Substitutions in a minibinder against a bacterial NYN domain-containing protein

The target was a bacterial NYN domain-containing protein.

Target sequence: MDRCAVFIDGGYVAKLLSNNFDGARIDYSKFVQHVLQGSDVLRTYYYDCPPYQSSHPTEEEAQRFAGKEKFFNALSRLPRFQVRQGKLERRGTAPNFVFQQKRVDILLGVDMVELAATRQIQKAILIAGDSDFVPAIEAVKRHGVLTVLWHGPHIRGPGNTVHDELWDQFDERFEIDLAVVAGSAPQQSR

Starting minibinder sequence: DEYLIVVYPAEEAAKEIKELKRVARVLSKHFPGKVKLYEKEIDGYKAYILEFNGEVVYPVFAE

A model of the two together, with the target as the first chain:
């Protein structure tokens, strides 16, 4: 079996579940087991940012922030899971720059390329839909690493969840459909 | 698209700057000519700025 790493764009998955699967929840351990398809995993990397908070957060904003932190902590305790967080400015006297959306994506791409270049993996599994990952995938392929994409609905027109440029780059592609989401549902809590 | 900017204390900034430099090195190796890493003073804070393909993608602000 090929040793692989799994790279999860957390924002992509959250948006997919919310927009395309009626706010369904998944157990990330079950989900990763499914996308691995029996491959030997080095590590699963989950990439996300804390939710936005204003400088004077509402109770709702504070609750979302605390809930997201609890979620990240739970993920980081899973075997062979590593949470990599982007940073959002919560406070400061600093200027008008806004850089949120590139930080997480570039970190993911760099980690993937570095693992491929140092020969730590033979397969890279990405869960994402954004064409910003294309340069990283091209680099990963140049290192002889098999590339696998898991993406939401791939359709022409409204409701599409994956760019054709990204989809076209991968050696193998699989859709996250209702069966995958349902099969990854959390067990009934204690 | 408004975000709060995080300014790190000097000790924490060193860790974040180390990660920024790693990111820049990996990008420079695989995408030569597309990476700029520079320092700039913004509103009294030292900012370490990474650009990739002409876009700022990884800023770190320090006291």

All structures, and all verdicts on whether a change helped, hurt or preserved binding, were computed rather than measured.

The first design changed binder Glu19 to Phe and Val57 to Ala, and predicted affinity fell. Glu19, in the first helix, had formed a salt bridge with target Arg84 while lying near the like-charged Asp111. Val57, in the third strand, had rested against target Lys102 and Ile106. The variant could not be placed confidently on the target, and either the lost charge or the smaller hydrophobic side chain could have been responsible. The starting design remained the parent sequence.

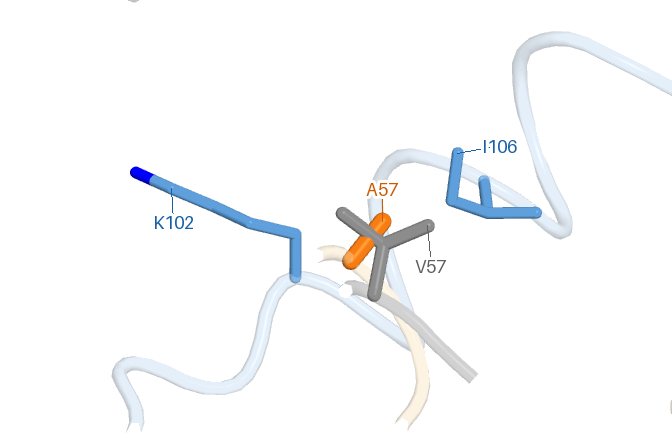
Binder Val57 to Ala, with the old side chain in gray, the new one in orange, and target Lys102 and Ile106 in blue. Throughout, dashed lines are the polar contacts of just the one model drawn; a bond that most other predictions lack is treated as absent in the text.

Changing Ile42 to Val in the binder's first strand left predicted affinity about the same. Neither side chain made a steady contact with the target, so trimming one carbon presumably had little to disturb. The substitution was not kept.

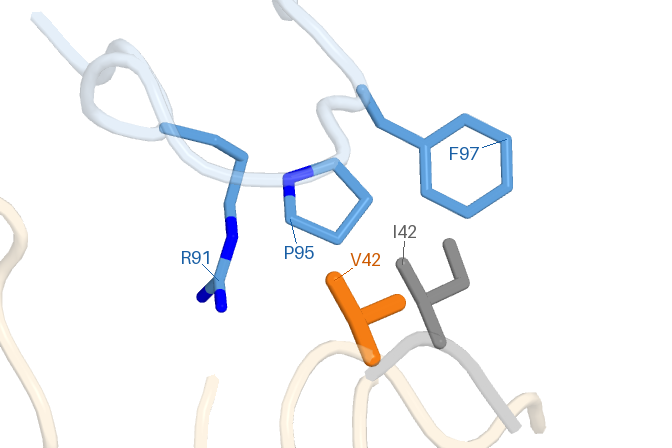
Binder Ile42 to Val, with target Arg91, Pro95 and Phe97.

Binder Asp43 to Leu together with Tyr58 to Val was disfavored by the calculation. Asp43 sat in a loop with no consistent target partner, whereas Tyr58, in the third strand, lay against target Arg103. An aromatic ring can cover much more of an arginine than valine can, which suggested one cause. However, the variant had no reliable pose and the two substitutions were not separated. Both were dropped.

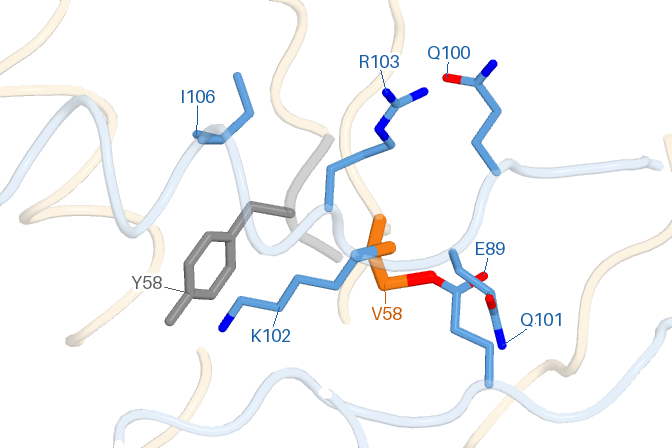
Binder Tyr58 to Val, with target residues including Lys102, Arg103 and Ile106.

With Tyr3 to Trp, in the binder's N-terminal loop, predicted binding was essentially unchanged. Tyrosine had only grazed target Tyr52, while tryptophan settled against target Arg90 and Arg91. An indole ring is a reasonable partner for arginine, but the new contacts brought no clear advantage, and the parent sequence kept Tyr3.

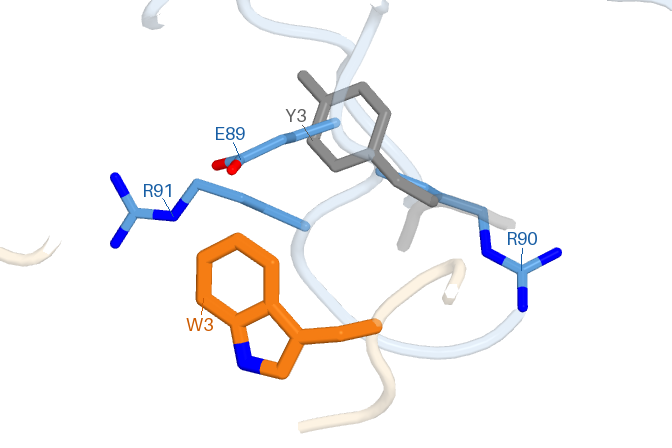
Binder Tyr3 to Trp, with the old binder laid onto the new pose beside target Glu89, Arg90 and Arg91.

The next design combined binder Ile5 to Pro with Phe61 to Tyr and was predicted to boost binding. Ile5, in the N-terminal loop, had brushed target Arg90 and Arg91, and Phe61, in the third strand, had brushed target Glu89. Neither replacement made a steady contact. The binder shifted on the target, and its Val57 lost contact with target Lys102, so the contacts did not explain the gain. Proline may have helped by stiffening the loop, but neither substitution was tested alone. Both went into the new parent sequence.

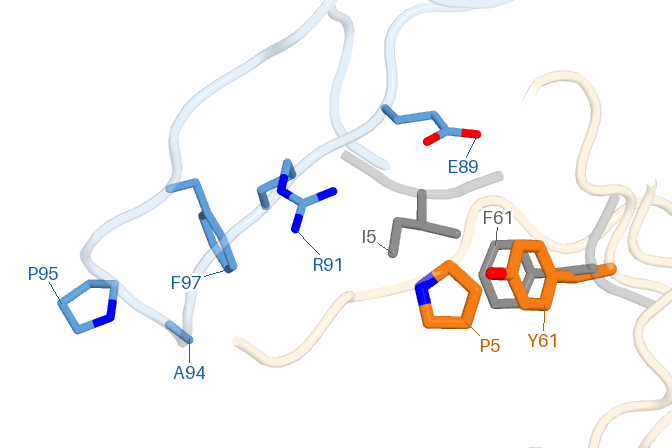
Binder Ile5 to Pro and Phe61 to Tyr, with target Glu89, Arg91, Ala94, Pro95 and Phe97.

When binder Tyr3 to Asp was paired with Val26 to Arg, predicted affinity fell. In the parent sequence, Tyr3 now leaned on target Arg91 and hydrogen-bonded to it, while Val26, in the first helix, nestled against target Val110, Val113 and Glu114. One might have expected new salt bridges to Arg91 and Glu114, but no dependable pose emerged. Losing the ring, or pushing a long charged side chain onto a partly hydrophobic patch, may have cost more than charge pairing could return. Neither change was kept.

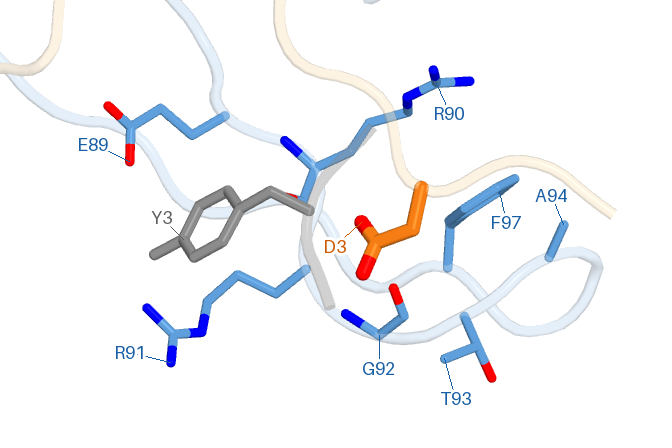
Binder Tyr3 to Asp, with the variant laid onto the earlier pose near target Glu89, Arg90 and Arg91.

Val23 to His, in the binder's first helix, was predicted to diminish binding sharply. Valine had made a hydrophobic contact with target Val110, and the histidine variant could not be docked with confidence. A larger, polar ring probably fitted poorly where two small aliphatic side chains had met. Val23 stayed.

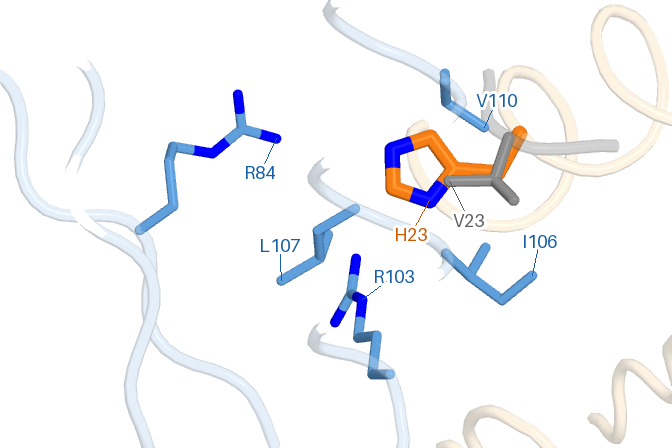
Binder Val23 to His, with target residues including Ile106, Leu107 and Val110.

A design carrying binder Tyr3 to Glu and Val57 to Ile was disfavored by the calculation. Tyr3 had offered target Arg91 both a ring surface and a hydrogen bond, and Val57 had touched target Ile106. The new contacts were unknown because the pose was uncertain. Both designs with an acid at position 3 had now ranked lower, but each carried a second substitution, and here crowding by isoleucine was also possible. The parent sequence was unchanged.

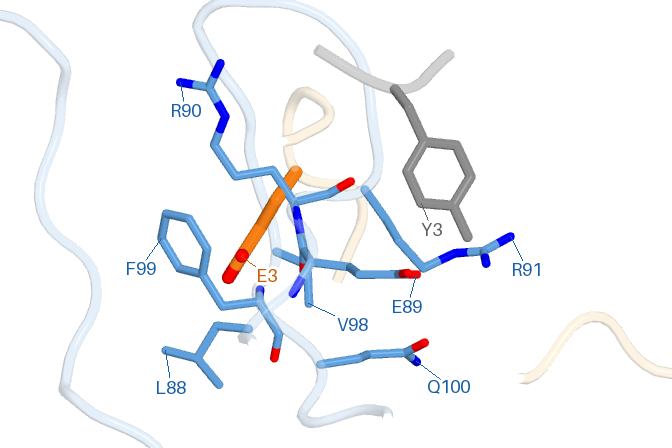
Binder Tyr3 to Glu, with the variant laid onto the earlier pose near target Glu89, Arg90, Arg91 and Phe99.

Binder Val57 to Ala was then tried alone, and predicted affinity fell. Alanine still reached target Ile106. Elsewhere, binder Tyr3 gained a hydrogen bond to target Glu89, and binder Pro59 lost a backbone hydrogen bond to target Arg103. A lone methyl group likely covered Ile106 less well and seated the strand less securely. Val57 was retained.

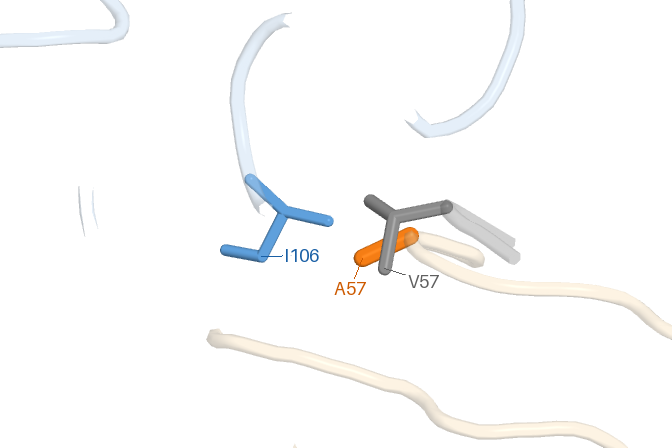
Binder Val57 to Ala, with target Ile106.

Binder Glu2 to Gln with Glu19 to Asp was predicted to diminish binding. Glu2, in the N-terminal loop, had only skimmed target Arg91 and Gly92. Glu19 had paired with target Arg84 and lain against Leu107. Aspartate keeps the charge with less reach, and glutamine removes a charge near an arginine, but without a trustworthy pose the loss could not be traced to either. The design was set aside.

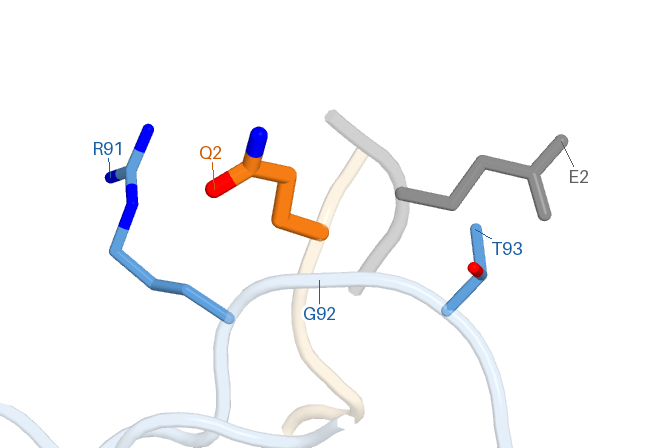
Binder Glu2 to Gln, with the variant laid onto the earlier pose near target Arg91, Gly92 and Thr93.

After Phe31 to Leu, in the loop following the binder's first helix, predicted affinity rose substantially. Phenylalanine had contacted target Pro135, whereas leucine contacted both Pro135 and Ala136, and the binder shifted. Its Glu16 gained a salt bridge with target Lys87, its His30 reached target Ala117, and its Pro32 met target Pro135. In exchange, binder Leu4, Glu19 and His30 lost their packing against target Arg90, Leu107 and His143, respectively. The smaller, branched side chain apparently suited this nonpolar spot better than a flat ring and let the whole binder reseat. This design became the parent sequence.

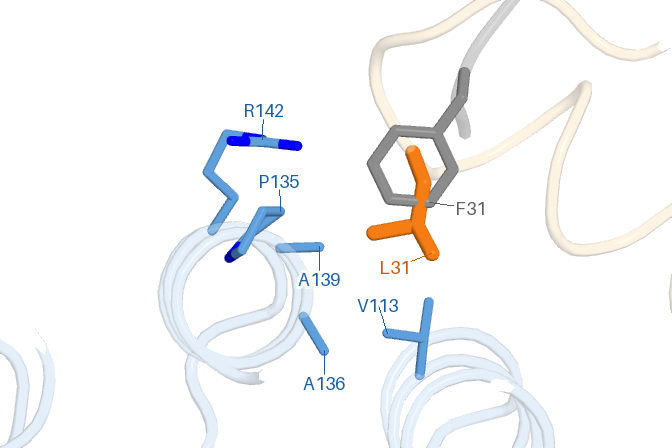
Binder Phe31 to Leu, with target Val113, Pro135, Ala136, Ala139 and Arg142.

On its own, binder Glu19 to Phe was strongly disfavored by the calculation. Glutamate had held the salt bridge to target Arg84, which phenylalanine cannot form, and no convincing pose was found. The lost charge, the added bulk or both probably mattered, even with target Leu107 nearby as a possible hydrophobic partner. The substitution was discarded.

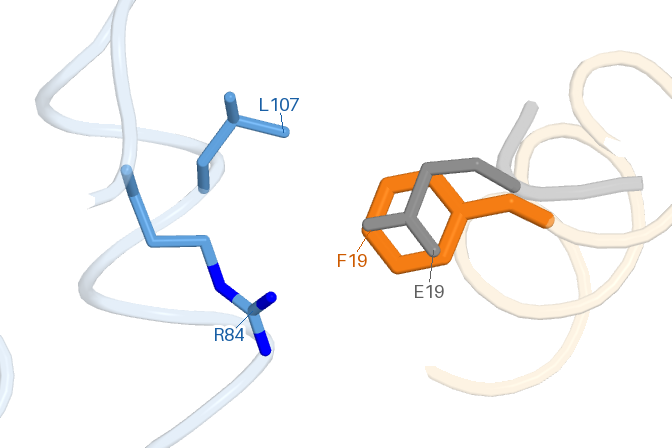
Binder Glu19 to Phe, with target Arg84 and Leu107.

Arg22 to Val, in the binder's first helix, lowered predicted affinity. Arginine had formed salt bridges with target Asp111 and Glu114, despite sitting close to the positive target Arg84. Valine scarcely reached Glu114. The pose moved, bringing binder Tyr3 against target Phe99 and binder Ile42 against target Arg90. Those contacts and the relief from repulsion seemingly did not make up for the salt bridges, and Arg22 was kept.

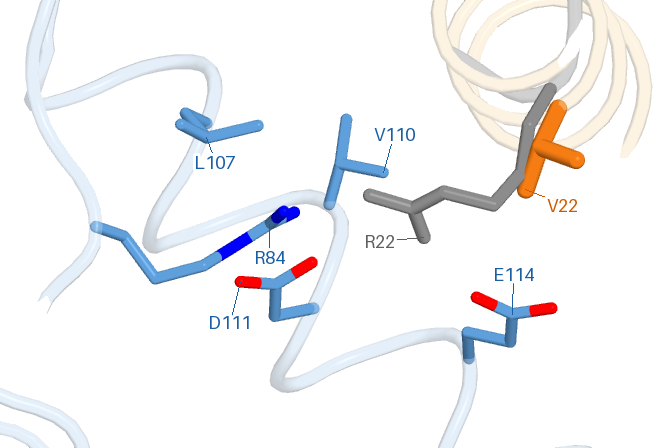
Binder Arg22 to Val, with target Arg84, Leu107, Val110, Asp111 and Glu114.

Changing His30 to Asn, at the end of the same binder helix, was predicted to diminish binding. Histidine had lain across target Val113 and Ala117, with a backbone hydrogen bond to Arg142. Asparagine kept the Val113 and Arg142 interactions and added a hydrogen bond to target His143, but no longer touched Ala117. Binder Tyr3 picked up target Arg91, while binder Pro32 and Pro59 lost target Pro135 and Lys87, respectively. The ring's packing appeared to be worth more than the extra hydrogen bond. His30 remained.

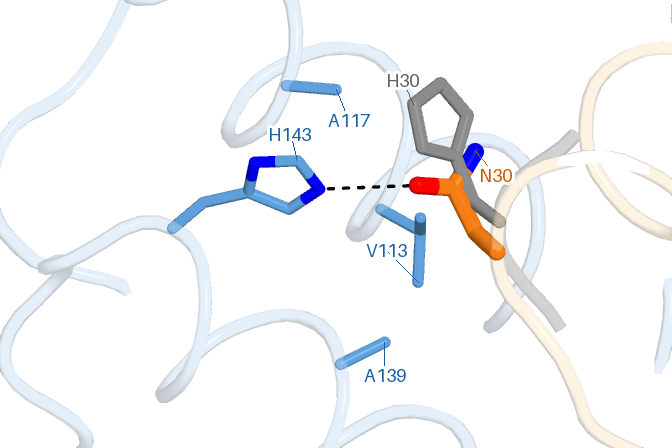
Binder His30 to Asn, with target Val113, Ala117, Ala139 and His143.

With binder Arg22 to Tyr and Leu31 to Phe together, predicted affinity fell steeply. Tyr22 touched target Val110 and hydrogen-bonded to Asp111, but the salt bridges were gone. Phe31 kept target Pro135 and lost Ala136, and the contacts that binder Glu16, His30 and Pro32 had gained with leucine disappeared. Glu16 paired with target Arg103 instead, while binder Glu19 met target Leu107 and binder Tyr58 met Arg103. Given the earlier single substitutions at these positions, both changes probably contributed. Neither was carried forward.

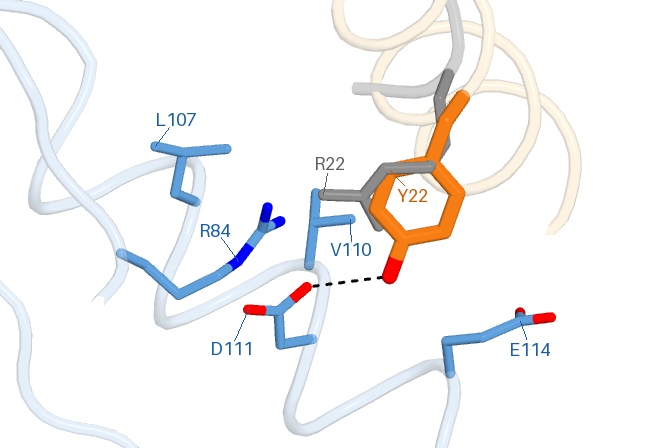
Binder Arg22 to Tyr, with target Arg84, Leu107, Val110, Asp111 and Glu114.

Binder His30 to Val was heavily disfavored by the calculation. Histidine had engaged target Val113, Ala117 and Arg142, whereas the valine design had no well-defined pose. Hydrophobicity alone was evidently not enough. Like asparagine, valine lacks the ring's reach and flat surface, and its branching near the backbone also suits helices poorly. The parent sequence kept histidine.

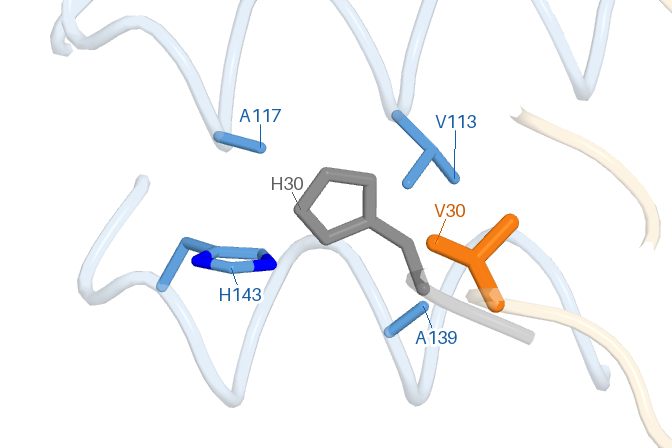
Binder His30 to Val, with target Val113, Ala117, Ala139 and His143.

Combining Phe52 to Ile and Pro59 to Arg, in the binder's second and third strands, made little difference to predicted binding. Isoleucine only grazed target Ile106, where phenylalanine had made fuller contact. Arg59 exchanged proline's packing against target Lys87 and Glu89 for a salt bridge with Glu89. In the shifted pose, binder Tyr58 met target Arg103 and Ile106 and hydrogen-bonded to the Arg103 backbone. Gains and losses may have cancelled, and the pair was not adopted.

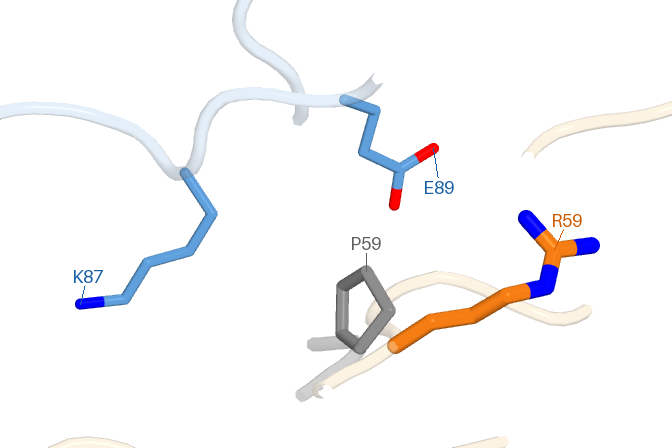
Binder Pro59 to Arg, with target Lys87 and Glu89.

Binder Leu4 to Pro with Glu19 to Asp was favored by the calculation. Leu4, in the N-terminal loop, had no steady partner in the parent sequence, whereas proline rested on target Phe65. Asp19 preserved the salt bridge with target Arg84. Binder Tyr3, Asp43 and Val56 also gained contacts with target Phe99, Thr93 and Lys102, respectively. Aspartate had earlier appeared in a disfavored design, with a different companion substitution and parent sequence, so its own effect stayed unclear, and neither change could take sole credit. Both were kept.

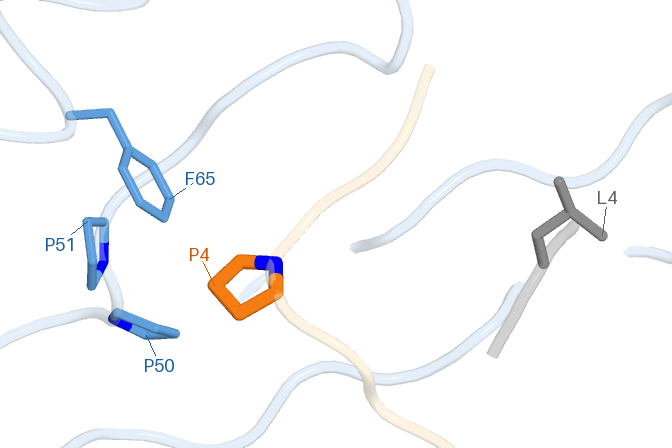
Binder Leu4 to Pro, with the old binder laid onto the new pose beside target Pro50, Pro51 and Phe65.

That design was the best overall, with predicted binding far better than at the start. It carried Leu4 to Pro, Ile5 to Pro, Glu19 to Asp, Phe31 to Leu and Phe61 to Tyr, and its modelled interface was a confident one.

Final minibinder sequence: DEYPPVVYPAEEAAKEIKDLKRVARVLSKHLPGKVKLYEKEIDGYKAYILEFNGEVVYPVYAE

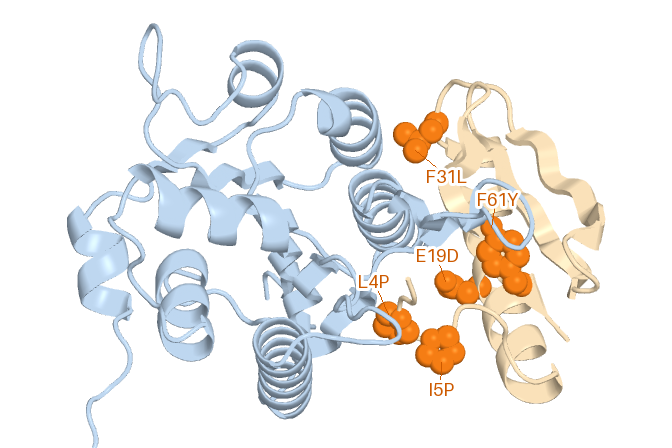
The whole final complex, with the target in pale blue, the binder in pale orange and the side chains that differ from the start as orange spheres.

Taken together, the predictions favored a binder that covered the target's helical patch of Ile106, Val110 and Val113 with well-fitting hydrophobic side chains, supplied here by Val23, Val26, Leu27, Phe52 and Val57. Beside that patch, they preferred histidine at binder position 30, against target Val113 and Ala117, and leucine over phenylalanine at position 31, against target Pro135. That leucine was the only gain isolated to a single substitution.

Around this core, the predictions favored complementary charges: arginine at binder position 22 for target Asp111 and Glu114, and an acid at position 19 for target Arg84. In the final model, binder Glu16, Asp43 and Glu55 also paired with target Lys87, Arg90 and Arg103, and binder Val56, Tyr58, Pro59 and Tyr61 lay along the surface around target Lys87, Glu89 and Lys102. Prolines at binder positions 4 and 5 were favored, though each only as part of a pair. The calculations argued against histidine at binder position 23, phenylalanine at 19, valine at 22, asparagine or valine at 30, and alanine at 57. Acids at 3, tyrosine at 22, arginine at 26 and valine at 58 were also suspect, but were seen only alongside other substitutions.